Designing a minibinder against an RsbRD N-terminal domain protein

The target is the RsbT co-antagonist protein RsbRD N-terminal domain-containing protein from unclassified Syntrophobacteraceae.

Target sequence: MMAFEKLLAKKRSAILTGWFQAVIDSYPEETAQFLKKEQDPFANPVGRTVRDGLNGILDLLLENKDEVEATTFLDDIIRVRALQDFSPARALVFIFQLKRVLSDVLAEDLEEPELSRQLRQFAPRIDRLALLAFDIYTNCRAQLYTIRVKESEQRAGKLLERANALWEKRAQRSRVPES

Starting binder sequence: MSNKYLEKIVERQLKWLDEIPDEDFTEDVIDRVLTSVIFLAAKINDEEIAELASEVERMFDKNKPNWNKDFLKWVRSRLKQILQILLEILKQRR

Computed backbone of the complex, before any changes:
Amino acid sequence: MMAFEKLLAKKRSAILTGWFQAVIDSYPEETAQFLKKEQDPFANPVGRTVRDGLNGILDLLLENKDEVEATTFLDDIIRVRALQDFSPARALVFIFQLKRVLSDVLAEDLEEPELSRQLRQFAPRIDRLALLAFDIYTNCRAQLYTIRVKESEQRAGKLLERANALWEKRAQRSRVPES
Amino acid sequence: MSNKYLEKIVERQLKWLDEIPDEDFTEDVIDRVLTSVIFLAAKINDEEIAELASEVERMFDKNKPNWNKDFLKWVRSRLKQILQILLEILKQRR
Repeated sequence: MMAFEKLLAKKRSAILTGWFQAVIDSYPEETAQFLKKEQDPFANPVGRTVRDGLNGILDLLLENKDEVEATTFLDDIIRVRALQDFSPARALVFIFQLKRVLSDVLAEDLEEPELSRQLRQFAPRIDRLALLAFDIYTNCRAQLYTIRVKESEQRAGKLLERANALWEKRAQRSRVPES
Repeated sequence: MSNKYLEKIVERQLKWLDEIPDEDFTEDVIDRVLTSVIFLAAKINDEEIAELASEVERMFDKNKPNWNKDFLKWVRSRLKQILQILLEILKQRR
């Protein structure tokens, strides 16, 4: 039976509003307001992408699809946060906050014991999403640290090469040398 | 998301960076552009662009260093450079 999923679909707009707020709560107030209010997707691609990603994840959950199918939507959100140097907790907390969002949106409905039970059975799906997101986050951070080591080594080598080239040019000037 | 769609995002950010006077190039403007730059770096999944964007993000410390004019000029120049590289990559991948 799909009574619980039908209830979530009925409350979809409220769930997405609360869940989007949970994502932008990780940002400074002025950035959060811009992400929330700017409608031009070329000026605010992150806001659009988060909204589309949360929509896609919720659709997968309502259709009882395997959480692994949410990987692309999670990737779009989590990689941005990893590159913004968020800690793992700050980057992932919004996924766990879906539990709070559902509890808040469904507060009156949860007085019914069967719906309360169904929400508790839904919670492990959210935990699996968080585990997927943690893998995405960890992989992104690992790749970034590898790049930083390589660039530090290359930067040192490039500085030496530039210094050598400048000394060679000064030595080869056909005009009066500057000593 | 198509490369042409991503190009439009890049072009919108570059236009904004060119049009804003120095006196209006505030922390809020930097944060908005940097957020879009990070998004683009993530979508392209190019390792060197990702590190450049992350480096600018780390130097843009939201715990309030005192930013002077030279630092803000550096930030504007670096954001423009990253966006121009992104545009070239996107056109090349068409």

Every structure and every outcome below is a prediction model's opinion of the interface; none of it was measured in a lab.

What D28N and R32K do together, basically, is reduce predicted binding relative to the starting design, which stays the incumbent. Both positions are on the binder's helix 2. D28 sits beside the target's E30, acid against acid, and N28 swaps that for a hydrogen bond. K32 still rests against the target's F34, as R32 did. Nothing in those contacts accounts for the loss, and the two mutations can't be separated here.

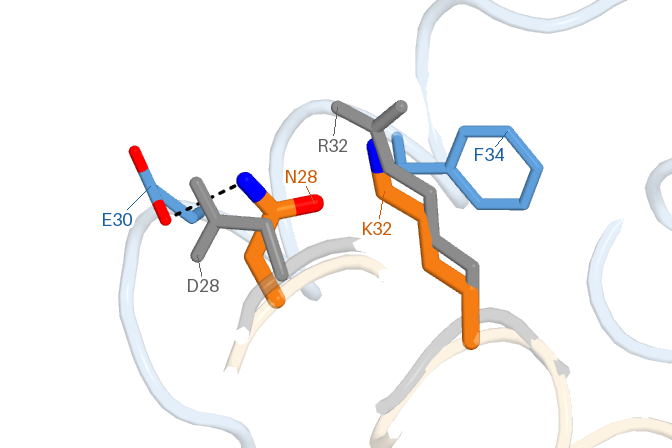
Close-up of D28N and R32K, with the old side chains in gray, the new ones in orange, and the target's E30 and F34 in blue. Throughout, dashed lines are the polar contacts of just the one model drawn; only those that persist from model to model count as bonds in the text.

Under F39L, the predicted affinity of this binder moves sharply downward, so the incumbent is unchanged. F39 is on helix 2, where its ring lies against the target's P45, V46 and T49. The model can't place L39 with any confidence, so there are no new contacts to compare. A likely reason is that leucine, smaller and without an aromatic ring, fills this greasy patch less well.

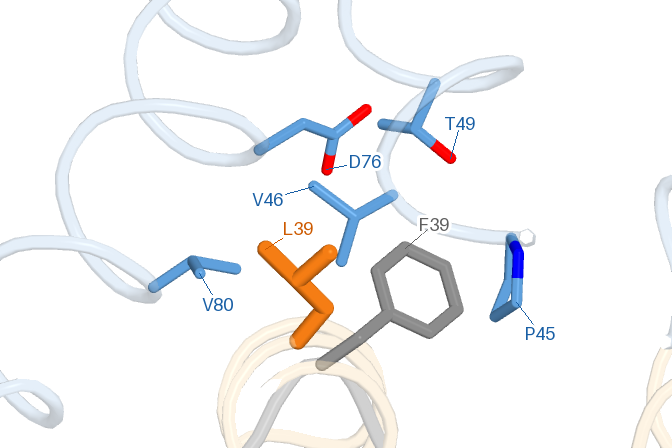
Close-up of F39L, laid onto the earlier design's pose, with the target's P45, V46, T49, D76 and V80.

In summary, E57D and R58D together push predicted binding strongly downward, and the incumbent stays. Both residues are on helix 3. E57 has no steady contact with the target, while R58 sits near the target's R148, positive beside positive. An acid at 58 might seem a natural partner for R148, yet the model finds no reliable placement for the pair. The contacts don't say why, or which mutation matters more.

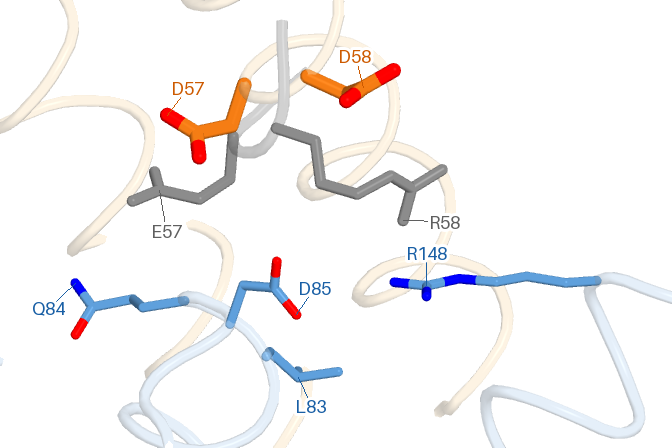
Close-up of R58D and E57D, laid onto the earlier design's pose, with the target's L83, Q84, D85 and R148.

The entry for I9L plus F39L reads: effect strongly unfavorable for predicted binding. The incumbent holds. I9, on helix 1, touches the target's F42 and P45, and F39 covers P45, V46 and T49 from helix 2. Neither leucine gets a trustworthy placement. F39L alone also drops far, so it may explain much of this result; what I9L adds is unknown.

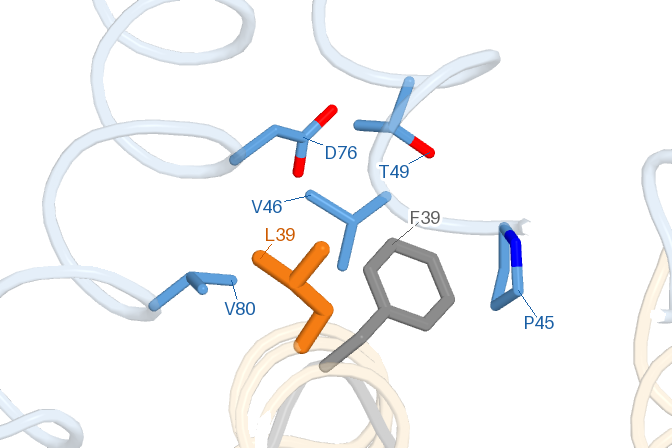
Close-up of F39L from the I9L and F39L variant, laid onto the earlier design's pose, with the target's P45, V46, T49, D76 and V80.

So here's the deal with the M1T variant: it is predicted to bind the target about the same, and the incumbent is kept. M1 is in the loose start of the chain, with only a marginal brush against the target's T49. T1 has no steady contact at all. With so little to lose, a flat result is what you'd expect.

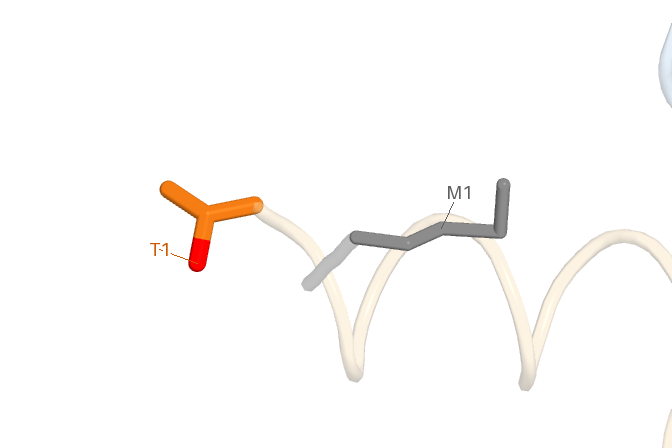
Close-up of M1T, with the old binder laid onto the new pose; no target residue is close enough to be drawn.

With E47P, the binder is predicted to rank far above the running best, and this variant becomes the incumbent. Position 47 opens helix 3 and lies against the target's I147, both before and after. The contact list therefore doesn't explain the size of the gain. One plausible reason is that proline puts an uncharged, greasy surface against isoleucine where there used to be an acid.

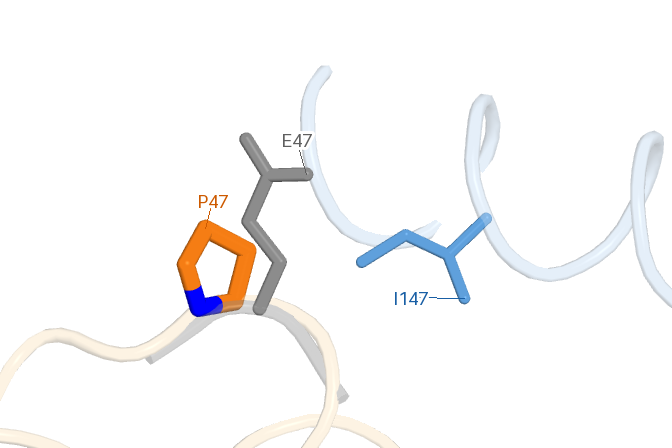
Close-up of E47P, with the target's I147.

What E48V does, basically, is leave predicted binding as it was, so the P47 design remains the incumbent. E48 is one step further along helix 3, grazing the target's I147 and K150. V48 keeps only the light touch on I147. Valine suits isoleucine but gives up a negative charge near a lysine, and those effects may roughly cancel.

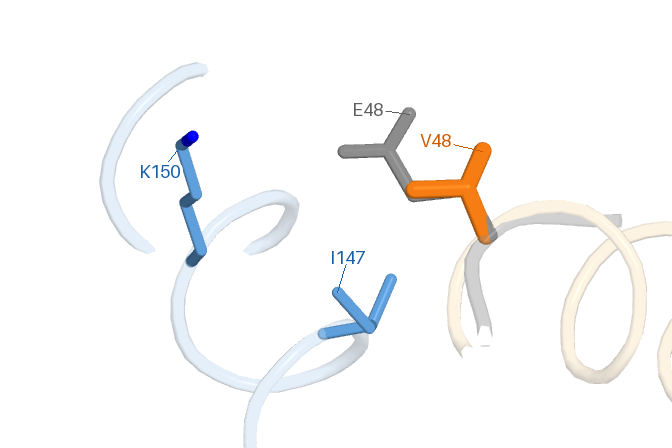
Close-up of E48V, with the target's I147 and K150.

Under R58K, the predicted affinity moves far downward, and the incumbent stays. In the incumbent, R58 reaches the target's D85 and R148 from helix 3. K58 holds no steady contact, and nearby the binder's S54 loses a hydrogen bond to the backbone of the target's L83. Since the positive charge is kept, charge alone evidently isn't enough; arginine's larger, flatter end group may be what holds on here.

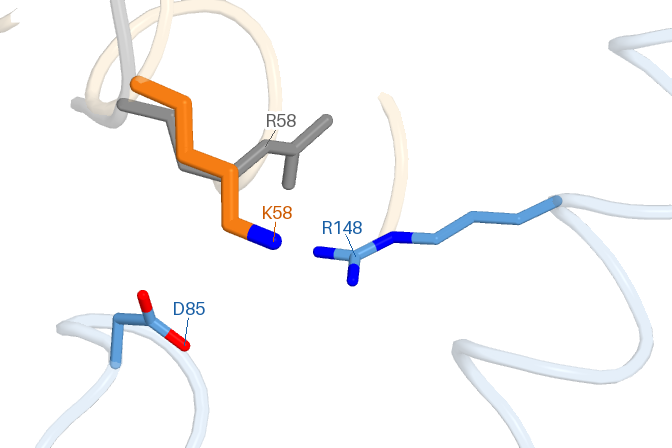
Close-up of R58K, with the target's D85 and R148.

In summary, R32I and N45W together move predicted binding upward, and the variant is the new incumbent. On helix 2, I32 meets the target's F34, as R32 did, and adds T31. In the loop before helix 3, N45 made a hydrogen bond to the target's R79; W45 instead covers R79, L83, C140 and Q143 and hydrogen-bonds to Q143. The broad aromatic surface probably helps, but the pair was tested together, so neither mutation can claim the gain.

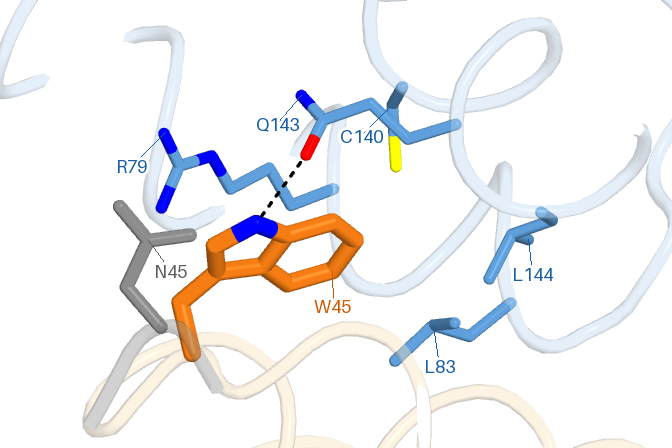
Close-up of N45W from the R32I and N45W variant, with the target's R79, L83, C140, Q143 and L144.

The entry for W16I plus A50L: effect neutral for predicted binding, with the incumbent kept. W16, on helix 1, only grazes the target's F34, and I16 grazes A43 instead. On helix 3, A50 touches the target's L83, and L50 extends to L144 as well. That extra greasy contact may be offset by small losses elsewhere, including the touch between the binder's I32 and the target's T31.

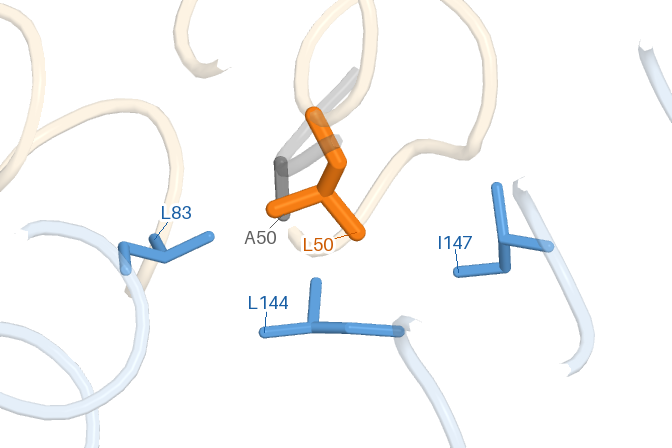
Close-up of A50L from the W16I and A50L variant, with the target's L83, L144 and I147.

So here's the deal with the F39L and W45M variant: it is predicted to bind the target much worse, and the incumbent stands. L39 is placed this time, and it touches the same target residues as F39: P45, V46, T49 and V80. M45, however, loses everything W45 had, including the hydrogen bond to Q143. Both aromatic rings are gone, which probably hurts, though the variant can't divide the blame.

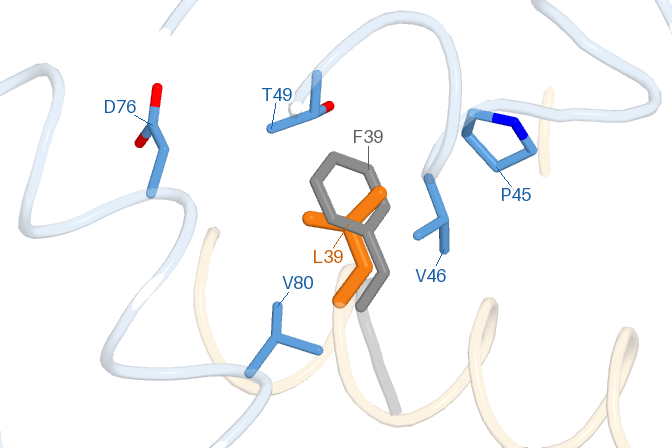
Close-up of F39L from the F39L and W45M variant, with the target's P45, V46, T49, D76 and V80.

With A50L and E51R, the binder is predicted to rank alongside the running best, which is retained. L50 reaches the target's L83, L144 and I147, where A50 had only L83. Next to it on helix 3, E51 forms a salt bridge with the target's R148; R51 gives that up and pairs with the target's E151 instead. Trading one opposite-charge pair for another may be why little changes overall.

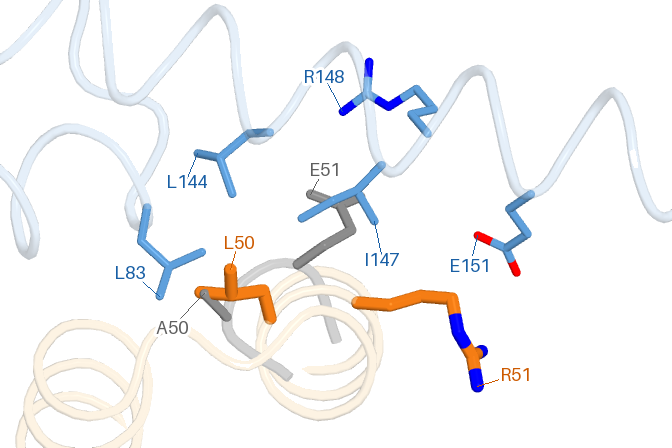
Close-up of E51R and A50L, with the target's L83, L144, I147, R148 and E151.

What T35L and E51R do, basically, is leave predicted binding where it was, and the incumbent remains. T35, on helix 2, touches the target's V46; L35 also reaches the target's Y27 and its L35. This time R51 finds no steady partner, so the salt bridge to R148 is lost with no replacement. The larger greasy side chain may be making up for it, but neither mutation was tried alone.

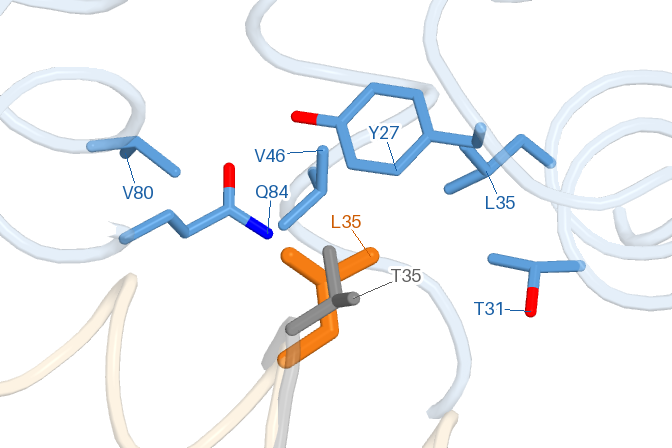
Close-up of T35L from the T35L and E51R variant, with the target's Y27, T31, L35, V46, V80 and Q84.

Under R12K and F39L, the predicted affinity moves downward, and the incumbent is kept. On helix 1, K12 gains a salt bridge with the target's D40 and still touches F42, now with A43. L39 again touches the same target residues as F39. A list of contacts can't show how well a surface is filled, and the missing ring is a reasonable suspect.

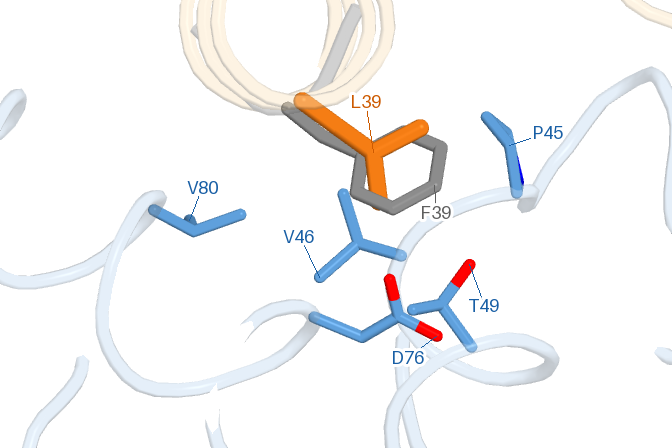
Close-up of F39L from the R12K and F39L variant, with the target's P45, V46, T49, D76 and V80.

In summary, K43E shifts predicted binding strongly downward, so the incumbent stays. K43, on helix 2, forms a salt bridge with the target's D76. E43 puts a second acid beside it, so attraction becomes repulsion, which is the likely reason for the drop.

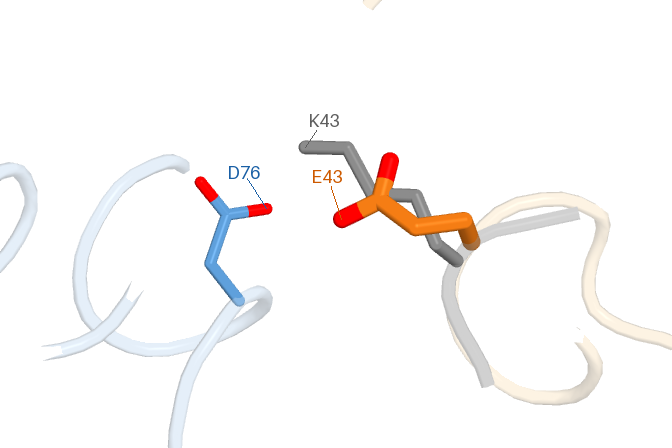
Close-up of K43E, with the target's D76.

The entry for E7I: effect neutral for predicted binding, and the incumbent is unchanged. Position 7 is on helix 1 and has no steady contact with the target, whether it holds glutamate or isoleucine. That fits the flat result.

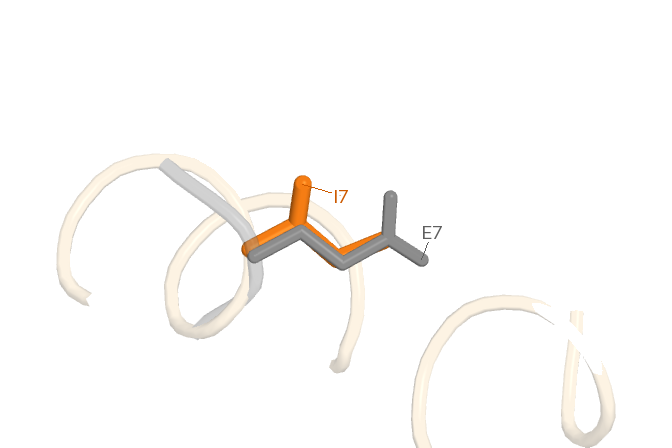
Close-up of E7I; no target residue is close enough to be drawn.

So here's the deal with the R12K variant: it is predicted to bind the target about the same, and the incumbent holds. R12 lies against the target's F42. K12 does too, adding A43 and a salt bridge with D40. Both side chains are long and positive, which may be why the swap costs nothing. It also suggests that when R12K was paired with F39L, the loss came mostly from F39L.

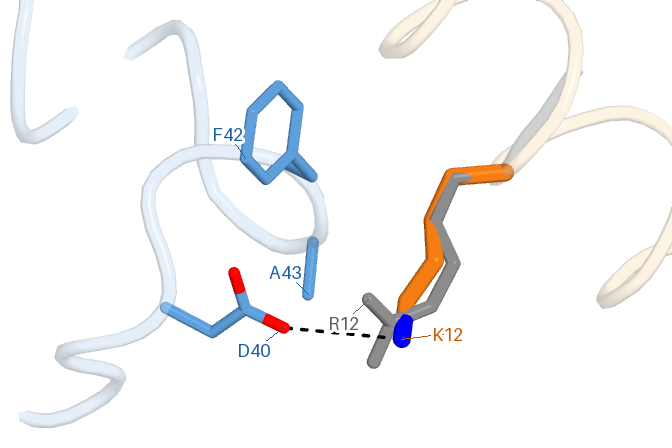
Close-up of R12K, with the target's D40, F42 and A43.

The overall best is therefore the starting design with E47P, R32I and N45W. It is predicted to rank far above the start, with a confidently modelled interface, though whether it really binds is unknown.

Final binder sequence: MSNKYLEKIVERQLKWLDEIPDEDFTEDVIDIVLTSVIFLAAKIWDPEIAELASEVERMFDKNKPNWNKDFLKWVRSRLKQILQILLEILKQRR

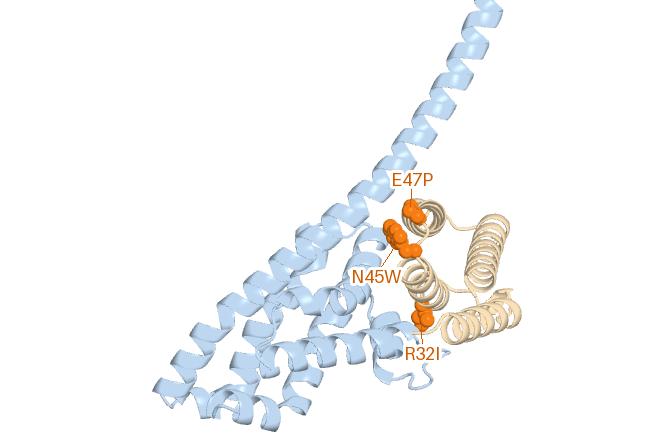
The whole final complex, with the target in pale blue, the binder in pale orange, and the side chains that differ from the start as orange spheres.

What does this target want from a binder? The predictions favor an aromatic side chain at 39, against the target's P45, V46, T49 and V80. Every variant with leucine there fell, alone or in company, even when the listed contacts survived. They favor a positive residue at 43 to meet D76, and an acid there should be avoided. At 58 they favor arginine specifically: lysine alone fell far, and aspartate did too, though alongside E57D.

Proline at 47, against I147, gave a large predicted gain by itself. Isoleucine at 32, near T31 and F34, and tryptophan at 45, across R79, L83, C140 and Q143, look favorable as a pair, but their separate shares are unknown. Losing W45 came with a large drop, though F39L was present too. Lysine at 32 was tried only with D28N, and that pair is best avoided.

Elsewhere there is room to move. Position 12 accepts arginine or lysine near F42 and D40, and positions 1, 7 and 48 tolerated the single changes tried. Larger greasy residues at 35 and 50, and arginine at 51, looked neutral only in combinations, so their individual effects could be hiding one another. The broad lesson is to protect the well-filled greasy contacts and the matched charges first, and not to assume that a longer contact list means a better binder.